An aromatic side chain, a phenylalanine on a helix, stands out in this site on the DprA winged helix domain-containing protein from Enterobacterales. The binder is a nanobody. Every structure and binding effect described here is computed, not measured.

Target sequence: MFNEQGMTDVATAVLGFLHARKWTHIDDIARATGFSPARCQLILTQLELASLADNKDGQGMQFRRCTRRG

Starting nanobody: AVQLQASGGGFVQPGGSLRLSCAASGFTFSLSGMGWFRQAPGKEREFVSYIRFVDDITYYADSVKGRFTISRDNSKNTVYLQMNSLRAEDTATYYCAKLSYPGDIESDEYYAYWGQGTQVTVSS

Backbone model:
């Protein structure tokens, strides 16, 4: 059964797809993984709030791994 | 440490079949997209097949479509490549790889982790 530990594993997997320099579109993540775009956006927003990912221009569509703290 | 170990290669006559396996460890296999690539001597490594991990939807290079089938078994941390109707041009070292970036699943630059490969030789 899924729990918070399973949610942490999924967030780690999605974070692993992010590049430090290149922006990654949520549709590319969805296409490579099979997650829905809405599920990708939820996970990526959680990573952004944790300061682990940057959101390009605040648009919620393209993300990269945070290279600056905070 | 990430380890990918491909096996199941061998010699086969044209028209024959082989099944490759790739045993994985050191990462959460059930949350990873997996691909097969191949490289013949003197040629660039080329995409063969890819399988997603949420819904197991599969992708194939045009040259193998209809002849090869990728599958996975998350309980065994293993991805497979069933190769049917083999041809001389399928002769290559076959590598399994773990997708690291989702941009282009057909480009080897988006895969950071590779197995050592297993040789497939199709000859009469």
């Amino acid at each position: 059964m899924f729990n918070e530990q399973g949610m942490t594993d999924v967030a780690t997997a999605v974070l692993g797809f992010l590049h430090a320099r290149k922006w990654t579109h949520i549709d590319d993540i969805a296409r490579a993984t099979g997650f829905s775009p809405a599920r990708c956006q939820l996970i990526l927003t959680q990573l952004e709030l944790a300061s682990l990912a940057d959101n390009k221009d605040g648009q919620g569509m393209q993300f990269r791994r945070c290279t600056r703290r905070g | 440490a990430v380890q990918l170990q491909a096996s199941g290669g061998g010699f086969v006559q044209p028209g024959g079949s082989l099944r490759l396996s790739c045993a994985a460890s050191g990462f959460t296999f059930s949350l990873s997209g997996m691909g097969w690539f191949r490289q013949a001597p003197g040629k660039e490594r080329e995409f063969v097949s890819y399988i997603r991990f949420v819904d197991d939807i599969t992708y194939y290079a045009d040259s193998v479509k209809g002849r090869f089938t990728i599958s996975r078994d998350n309980s065994k941390n293993t991805v497979y490549l069933q190769m049917n109707s083999l041809r001389a041009e399928d002769t290559a070292t076959y590598y399994c790889a773990k997708l690291s970036y989702p941009g282009d699943i057909e480009s080897d630059e988006y895969y950071a982790y590779w197995g050592q490969g297993t040789q497939v030789t199709v000859s009469s």

Numbering is sequential along each chain, not by an antibody scheme. At the start, the binder's CDR2 loop lies along target residues Arg31 to Phe35, while CDR3 covers the target's Phe17 and its neighbours. Each round mutates the template, meaning the best binder design so far.

## Round 1

Does Arg52Glu/Tyr59Thr/Ser100Thr strengthen binding? No, predicted binding gets far weaker. The template's Arg52 hydrogen-bonds to the backbone of target Arg31 and lies against Ala32 to Gly34, whereas binder Tyr59 and Ser100 only graze the surface. The variant cannot be placed reliably, so its contacts offer no explanation.

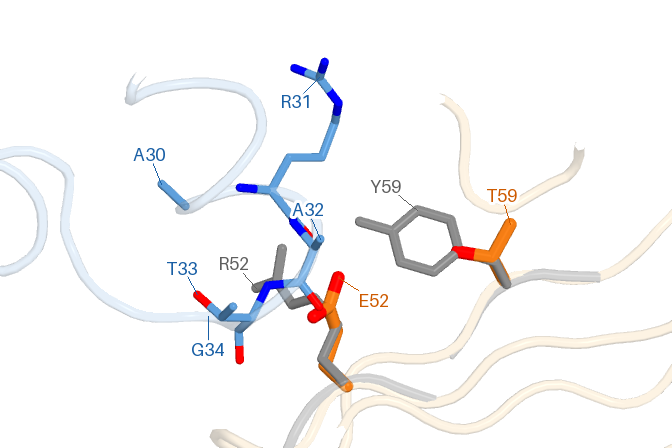
Arg52Glu and Tyr59Thr overlaid on the template's pose near target Arg31 to Gly34, with old side chains gray, new ones orange and target residues blue. The close-ups each come from a single predicted structure, whose polar contacts are dashed; the text goes by what most predictions agree on, which may be fewer bonds.

## Round 2

Does Arg52Thr/Ser100Thr compromise binding? No, it is a predicted improvement and becomes the template. Thr52 gives up arginine's hydrogen bond but still meets target Thr33 and Gly34, while binder Thr100 stays peripheral. Elsewhere, Ile57 reaches target Gly34, Leu99 reaches target Ala32, and Glu106 forms a salt bridge with target Arg31. A shorter residue 52 may let the loops settle closer, though neither mutation is tested alone.

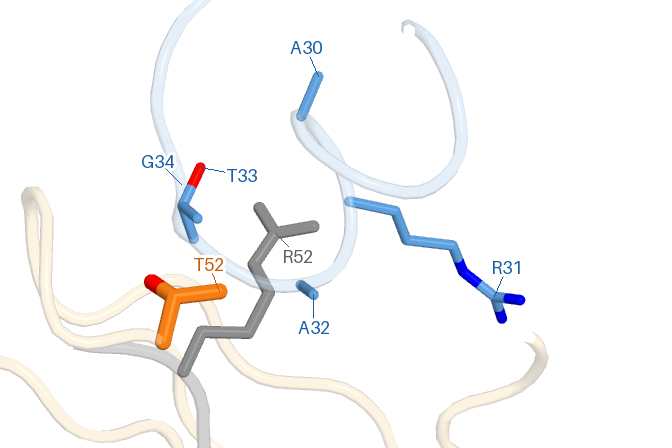
Arg52Thr beside target Arg31 to Gly34.

## Round 3

Is Thr100Leu/Pro102His/Glu106Ile an improvement or a regression? A predicted regression. Leu100 remains marginal, and His102 trades proline's contacts with target Phe17, Thr24 and Ile29 for a backbone hydrogen bond to Phe17. Uncharged Ile106 loses the salt bridge to target Arg31, a plausible cost that cannot be separated from the other changes.

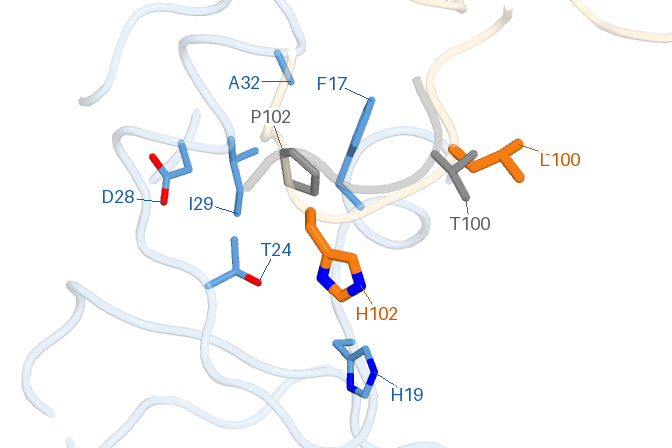
Pro102His and Thr100Leu near target Phe17, Thr24 and Ile29.

## Round 4

What is the verdict on Leu31Phe/Thr52Tyr/Ile57Ser? Unfavourable, with much weaker computed binding. In the template, binder Leu31 touches target Asp9 and Ala13, while Thr52 and Ile57 both meet target Gly34. The new rings may crowd the interface, but no dependable pose emerges to confirm this.

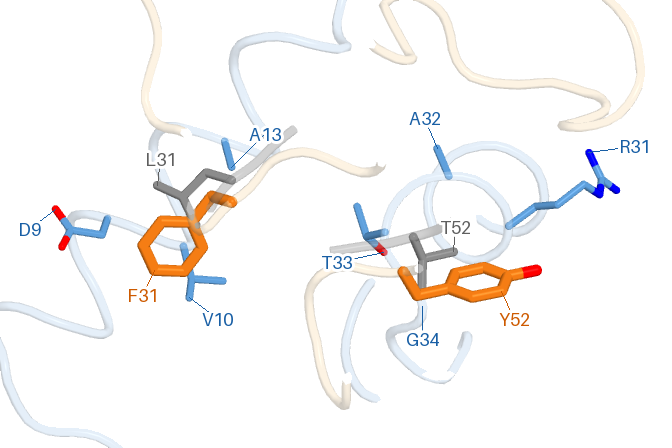
Thr52Tyr and Leu31Phe with target Asp9, Ala13, Thr33 and Gly34.

## Round 5

Say Thr52Pro enters the binder: gain, loss, or no real change? A predicted loss. Proline keeps threonine's contacts with target Thr33 and Gly34, but Val54 stops packing against target Thr33 and Ile57 leaves target Gly34. The rigid ring probably distorts the surrounding loop.

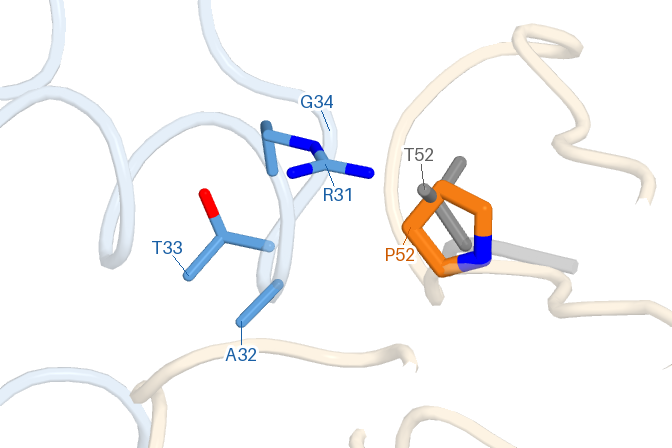
Thr52Pro beside target Thr33 and Gly34.

## Round 6

Would the binder bind better or worse after Pro102Gly? Better, by prediction, and the mutation joins the template. Proline's packing against target Phe17, Thr24 and Ile29 gives way to a backbone-to-backbone hydrogen bond with Phe17. Tyr101 also reaches target Leu18, and Glu109 forms a salt bridge with target Lys22. Histidine makes the same backbone bond in round 3, so the benefit may lie in how flexible glycine lets the rest of CDR3 settle.

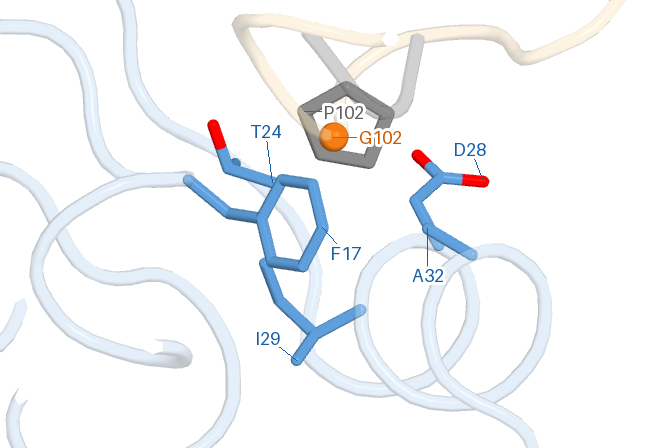
Pro102Gly near target Phe17, Thr24 and Ile29.

## Round 7

Does Ile57Val/Gly103Thr strengthen binding? No, modelled binding gets weaker. The shorter Val57 only brushes target Gly34. Where glycine hardly touches, Thr103 presses against target Phe17, Asp28, Ile29 and Ala32. Tyr59 gains a hydrogen bond to the backbone of target Arg31, but Leu99 leaves target Ala32 and Tyr101 leaves target Leu18 and His19. The new contacts apparently fail to repay the lost ones.

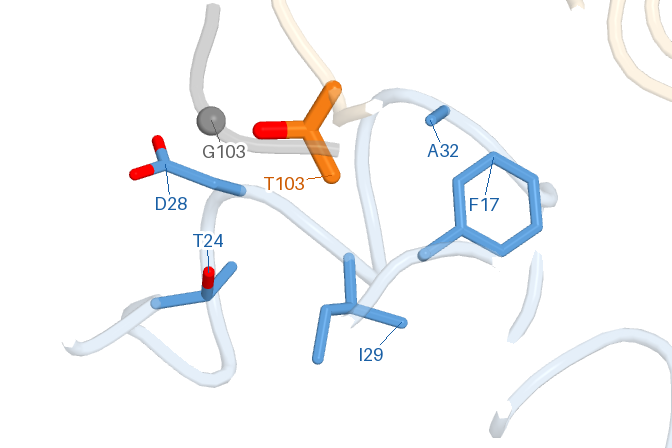
Gly103Thr near target Phe17, Asp28, Ile29 and Ala32.

## Round 8

Does Phe53Trp/Tyr101Phe/Ile105Gly compromise binding? Yes, predicted binding falls sharply. Trp53 keeps its backbone bond to target Thr33 but contacts target Ala13 in place of Phe17. Phe101 retains target His19 without Leu18, and Gly105 abandons isoleucine's packing against target Arg31 and Ala32. Any of these losses could contribute.

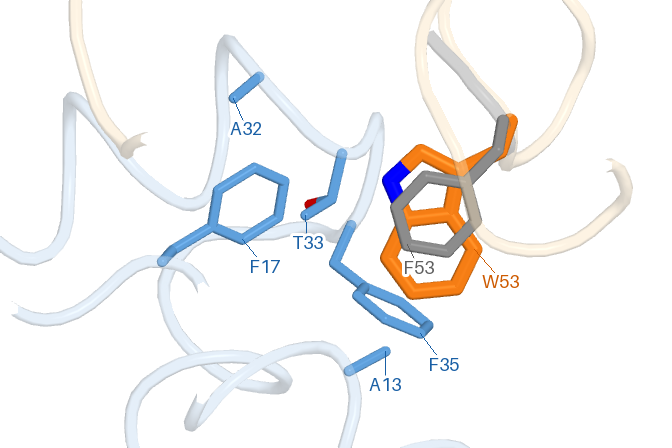
Phe53Trp among target Ala13, Phe17, Thr33 and Phe35.

## Round 9

Is Phe53Tyr/Asp104Pro/Tyr110Arg an improvement or a regression? A large computed regression. Tyr53 holds target Thr33 but loses Phe17 and Phe35, perhaps because a hydroxyl suits those nonpolar rings poorly. Of the two formerly marginal positions, Pro104 now meets target Asp28 and Arg110 finds no lasting partner. The binder's Tyr101 packing and Glu109 salt bridge also vanish, so the cause remains uncertain.

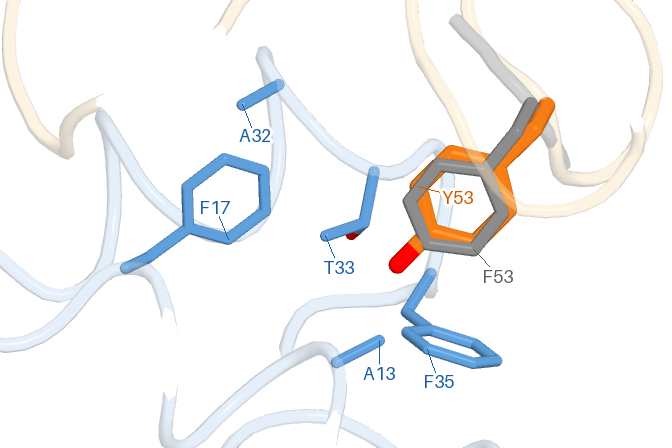
Phe53Tyr among target Phe17, Thr33 and Phe35.

## Round 10

What is the verdict on Tyr101Thr? Unfavourable, with weaker predicted binding. Threonine still touches target His19 but misses Leu18. Phe53 also parts from target Phe17, and Glu109 from target Lys22, suggesting that the larger tyrosine helps seat the binder beyond its own contacts.

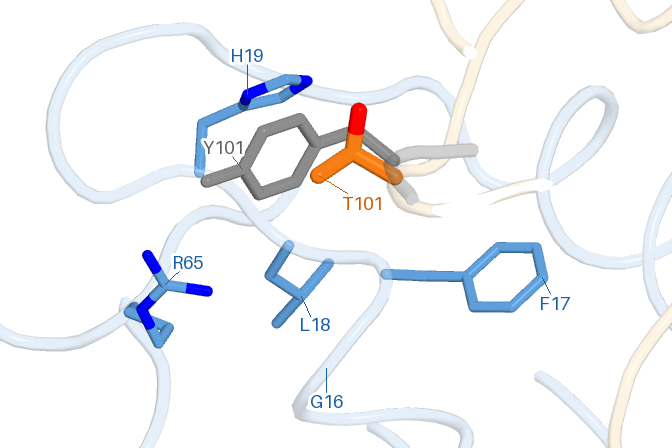
Tyr101Thr beside target Phe17, Leu18 and His19.

## Round 11

Say the binder carries Thr52Ser/Val54Thr/Leu99Phe: gain, loss, or no real change? A heavy predicted loss. Ser52 drops target Gly34, while Thr54 replaces valine's packing against target Thr33 and Gly34 with hydrogen bonds to their backbone. Phe99 keeps leucine's partners, target Phe17 and Ala32, yet Tyr101 loses target Leu18 and His19. Extra bulk at 99 might displace CDR3, but this round does not isolate it.

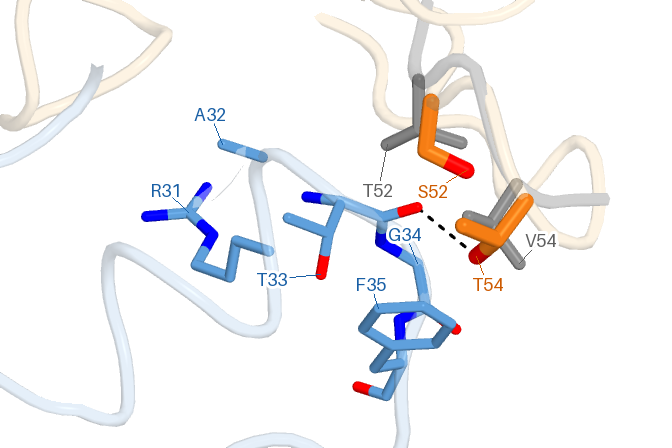
Val54Thr and Thr52Ser along target Thr33, Gly34 and Phe35.

## Round 12

Would binding be better or worse after Gly103Thr/Glu106Tyr/Ala112Asp? Better, as modelled, and all three mutations carry forward. Thr103 now hydrogen-bonds to target Thr24, unlike its packing role in round 7. Tyr106 replaces the salt bridge to target Arg31 with packing, Tyr110 gains a hydrogen bond to target Lys22, and binder position 112 still makes no lasting contact. The new polar bonds may help, though no single mutation can claim the gain.

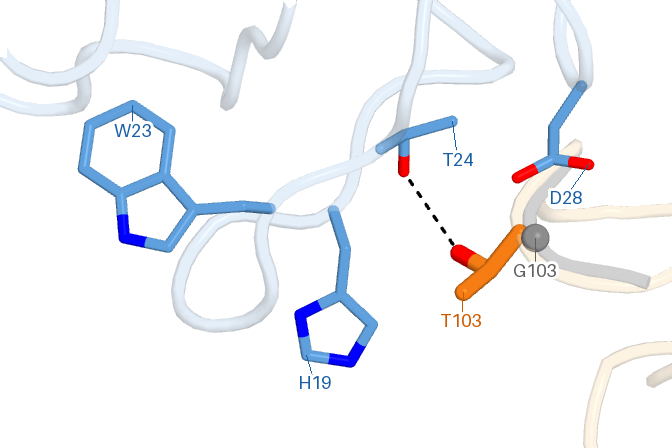
Gly103Thr near target His19, Trp23, Thr24 and Asp28.

## Round 13

Does Phe53Leu/Gly102Pro strengthen binding? No, it is expected to be far weaker. Leu53 loses target Phe17, and Pro102 regains its packing at the expense of the backbone bond to that same residue. Binder Leu31 and Thr52 add contacts, but Val54 and Leu99 shed some, and Thr103 loses its bond to target Thr24. Disturbing both loops around target Phe17 plausibly explains the drop.

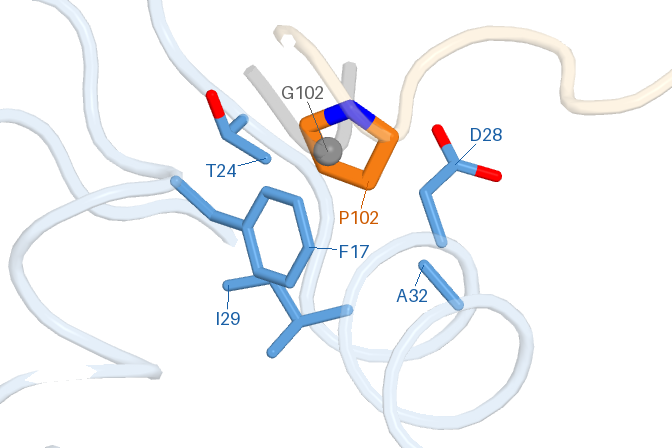
Gly102Pro near target Phe17, Thr24, Asp28 and Ile29.

## Round 14

Does Tyr101Phe/Tyr110Arg compromise binding? Yes, according to the prediction. Phe101 lets go of target Leu18 and His19. Arg110 loses tyrosine's hold on target Lys22, possibly through charge repulsion. Binder Gly102 and Thr103 lose their hydrogen bonds too, with Thr103 shifting onto target Phe17, Asp28 and Ile29. Either mutation could drive this rearrangement.

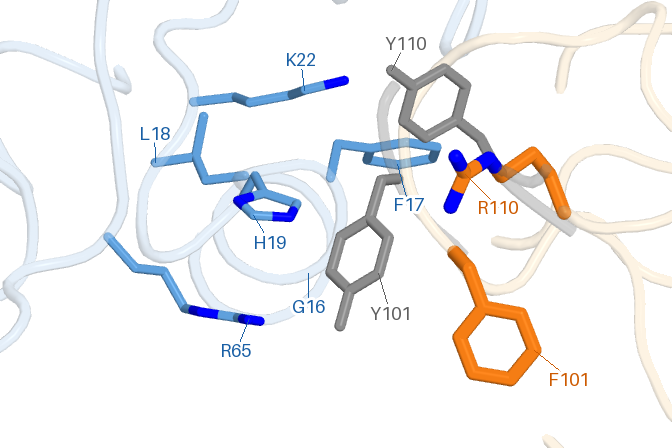
Tyr101Phe and Tyr110Arg near target Leu18, His19 and Lys22.

## Round 15

Is Tyr59Arg an improvement or a regression? Neither: predicted binding is on par, and the template stays. Tyrosine's packing against target Arg31 gives way to two neighbouring positive charges. The contacts do not explain why this is tolerated.

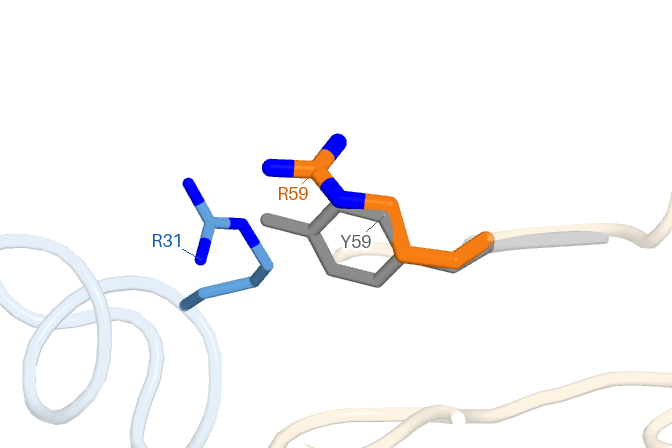
Tyr59Arg beside target Arg31.

## Round 16

What is the verdict on Thr52Ser/Tyr110Trp? Neutral: computed binding is about the same, and the template is kept. Ser52 retains target Thr33 but not Gly34. Trp110 rests against target Lys22 without tyrosine's hydrogen bond, and binder Glu109 loses its salt bridge. A new contact between Tyr101 and target Phe17 may compensate.

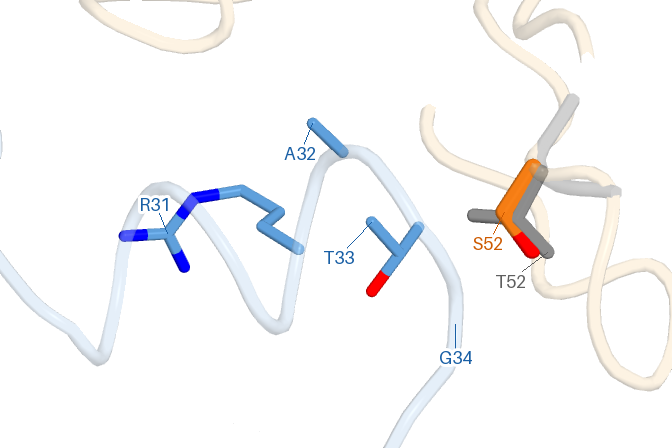
Thr52Ser beside target Thr33 and Gly34.

## What the target wants

The best design comes from round 12 and is predicted to bind far better than the start. It carries Arg52Thr/Ser100Thr/Pro102Gly/Gly103Thr/Glu106Tyr/Ala112Asp, and its interface is modelled with confidence.

Final nanobody: AVQLQASGGGFVQPGGSLRLSCAASGFTFSLSGMGWFRQAPGKEREFVSYITFVDDITYYADSVKGRFTISRDNSKNTVYLQMNSLRAEDTATYYCAKLTYGTDIYSDEYYDYWGQGTQVTVSS

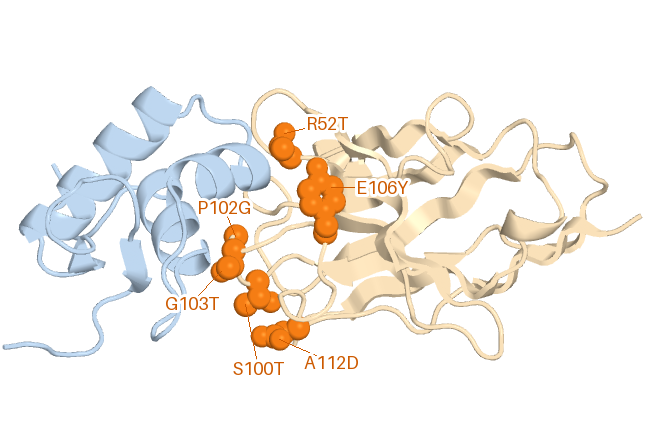
The final complex, with the target pale blue, the binder pale orange and side chains that differ from the start as orange spheres.

In CDR2, the predictions favour a small residue at 52, threonine or perhaps serine, with the backbones of Phe53 and Val54 bonded to target Thr33. Phe53 and Leu99 provide nonpolar cover for target Phe17, and Ile57 meets target Gly34. Variants replacing residue 53, 54, 57 or 99 all fare worse, though always with other mutations present.

In CDR3, the clearest predicted preferences are tyrosine at 101, against target Leu18 and His19, and glycine at 102, bonded to the backbone of target Phe17. The favoured design also pairs Thr103 with target Thr24, Ile105 and Tyr106 with target Arg31, and Glu109 and Tyr110 with target Lys22.

The predictions argue directly against proline at binder position 52 or 102 and threonine at 101. With less certainty, they discourage glutamate or tyrosine at 52 and arginine at 110.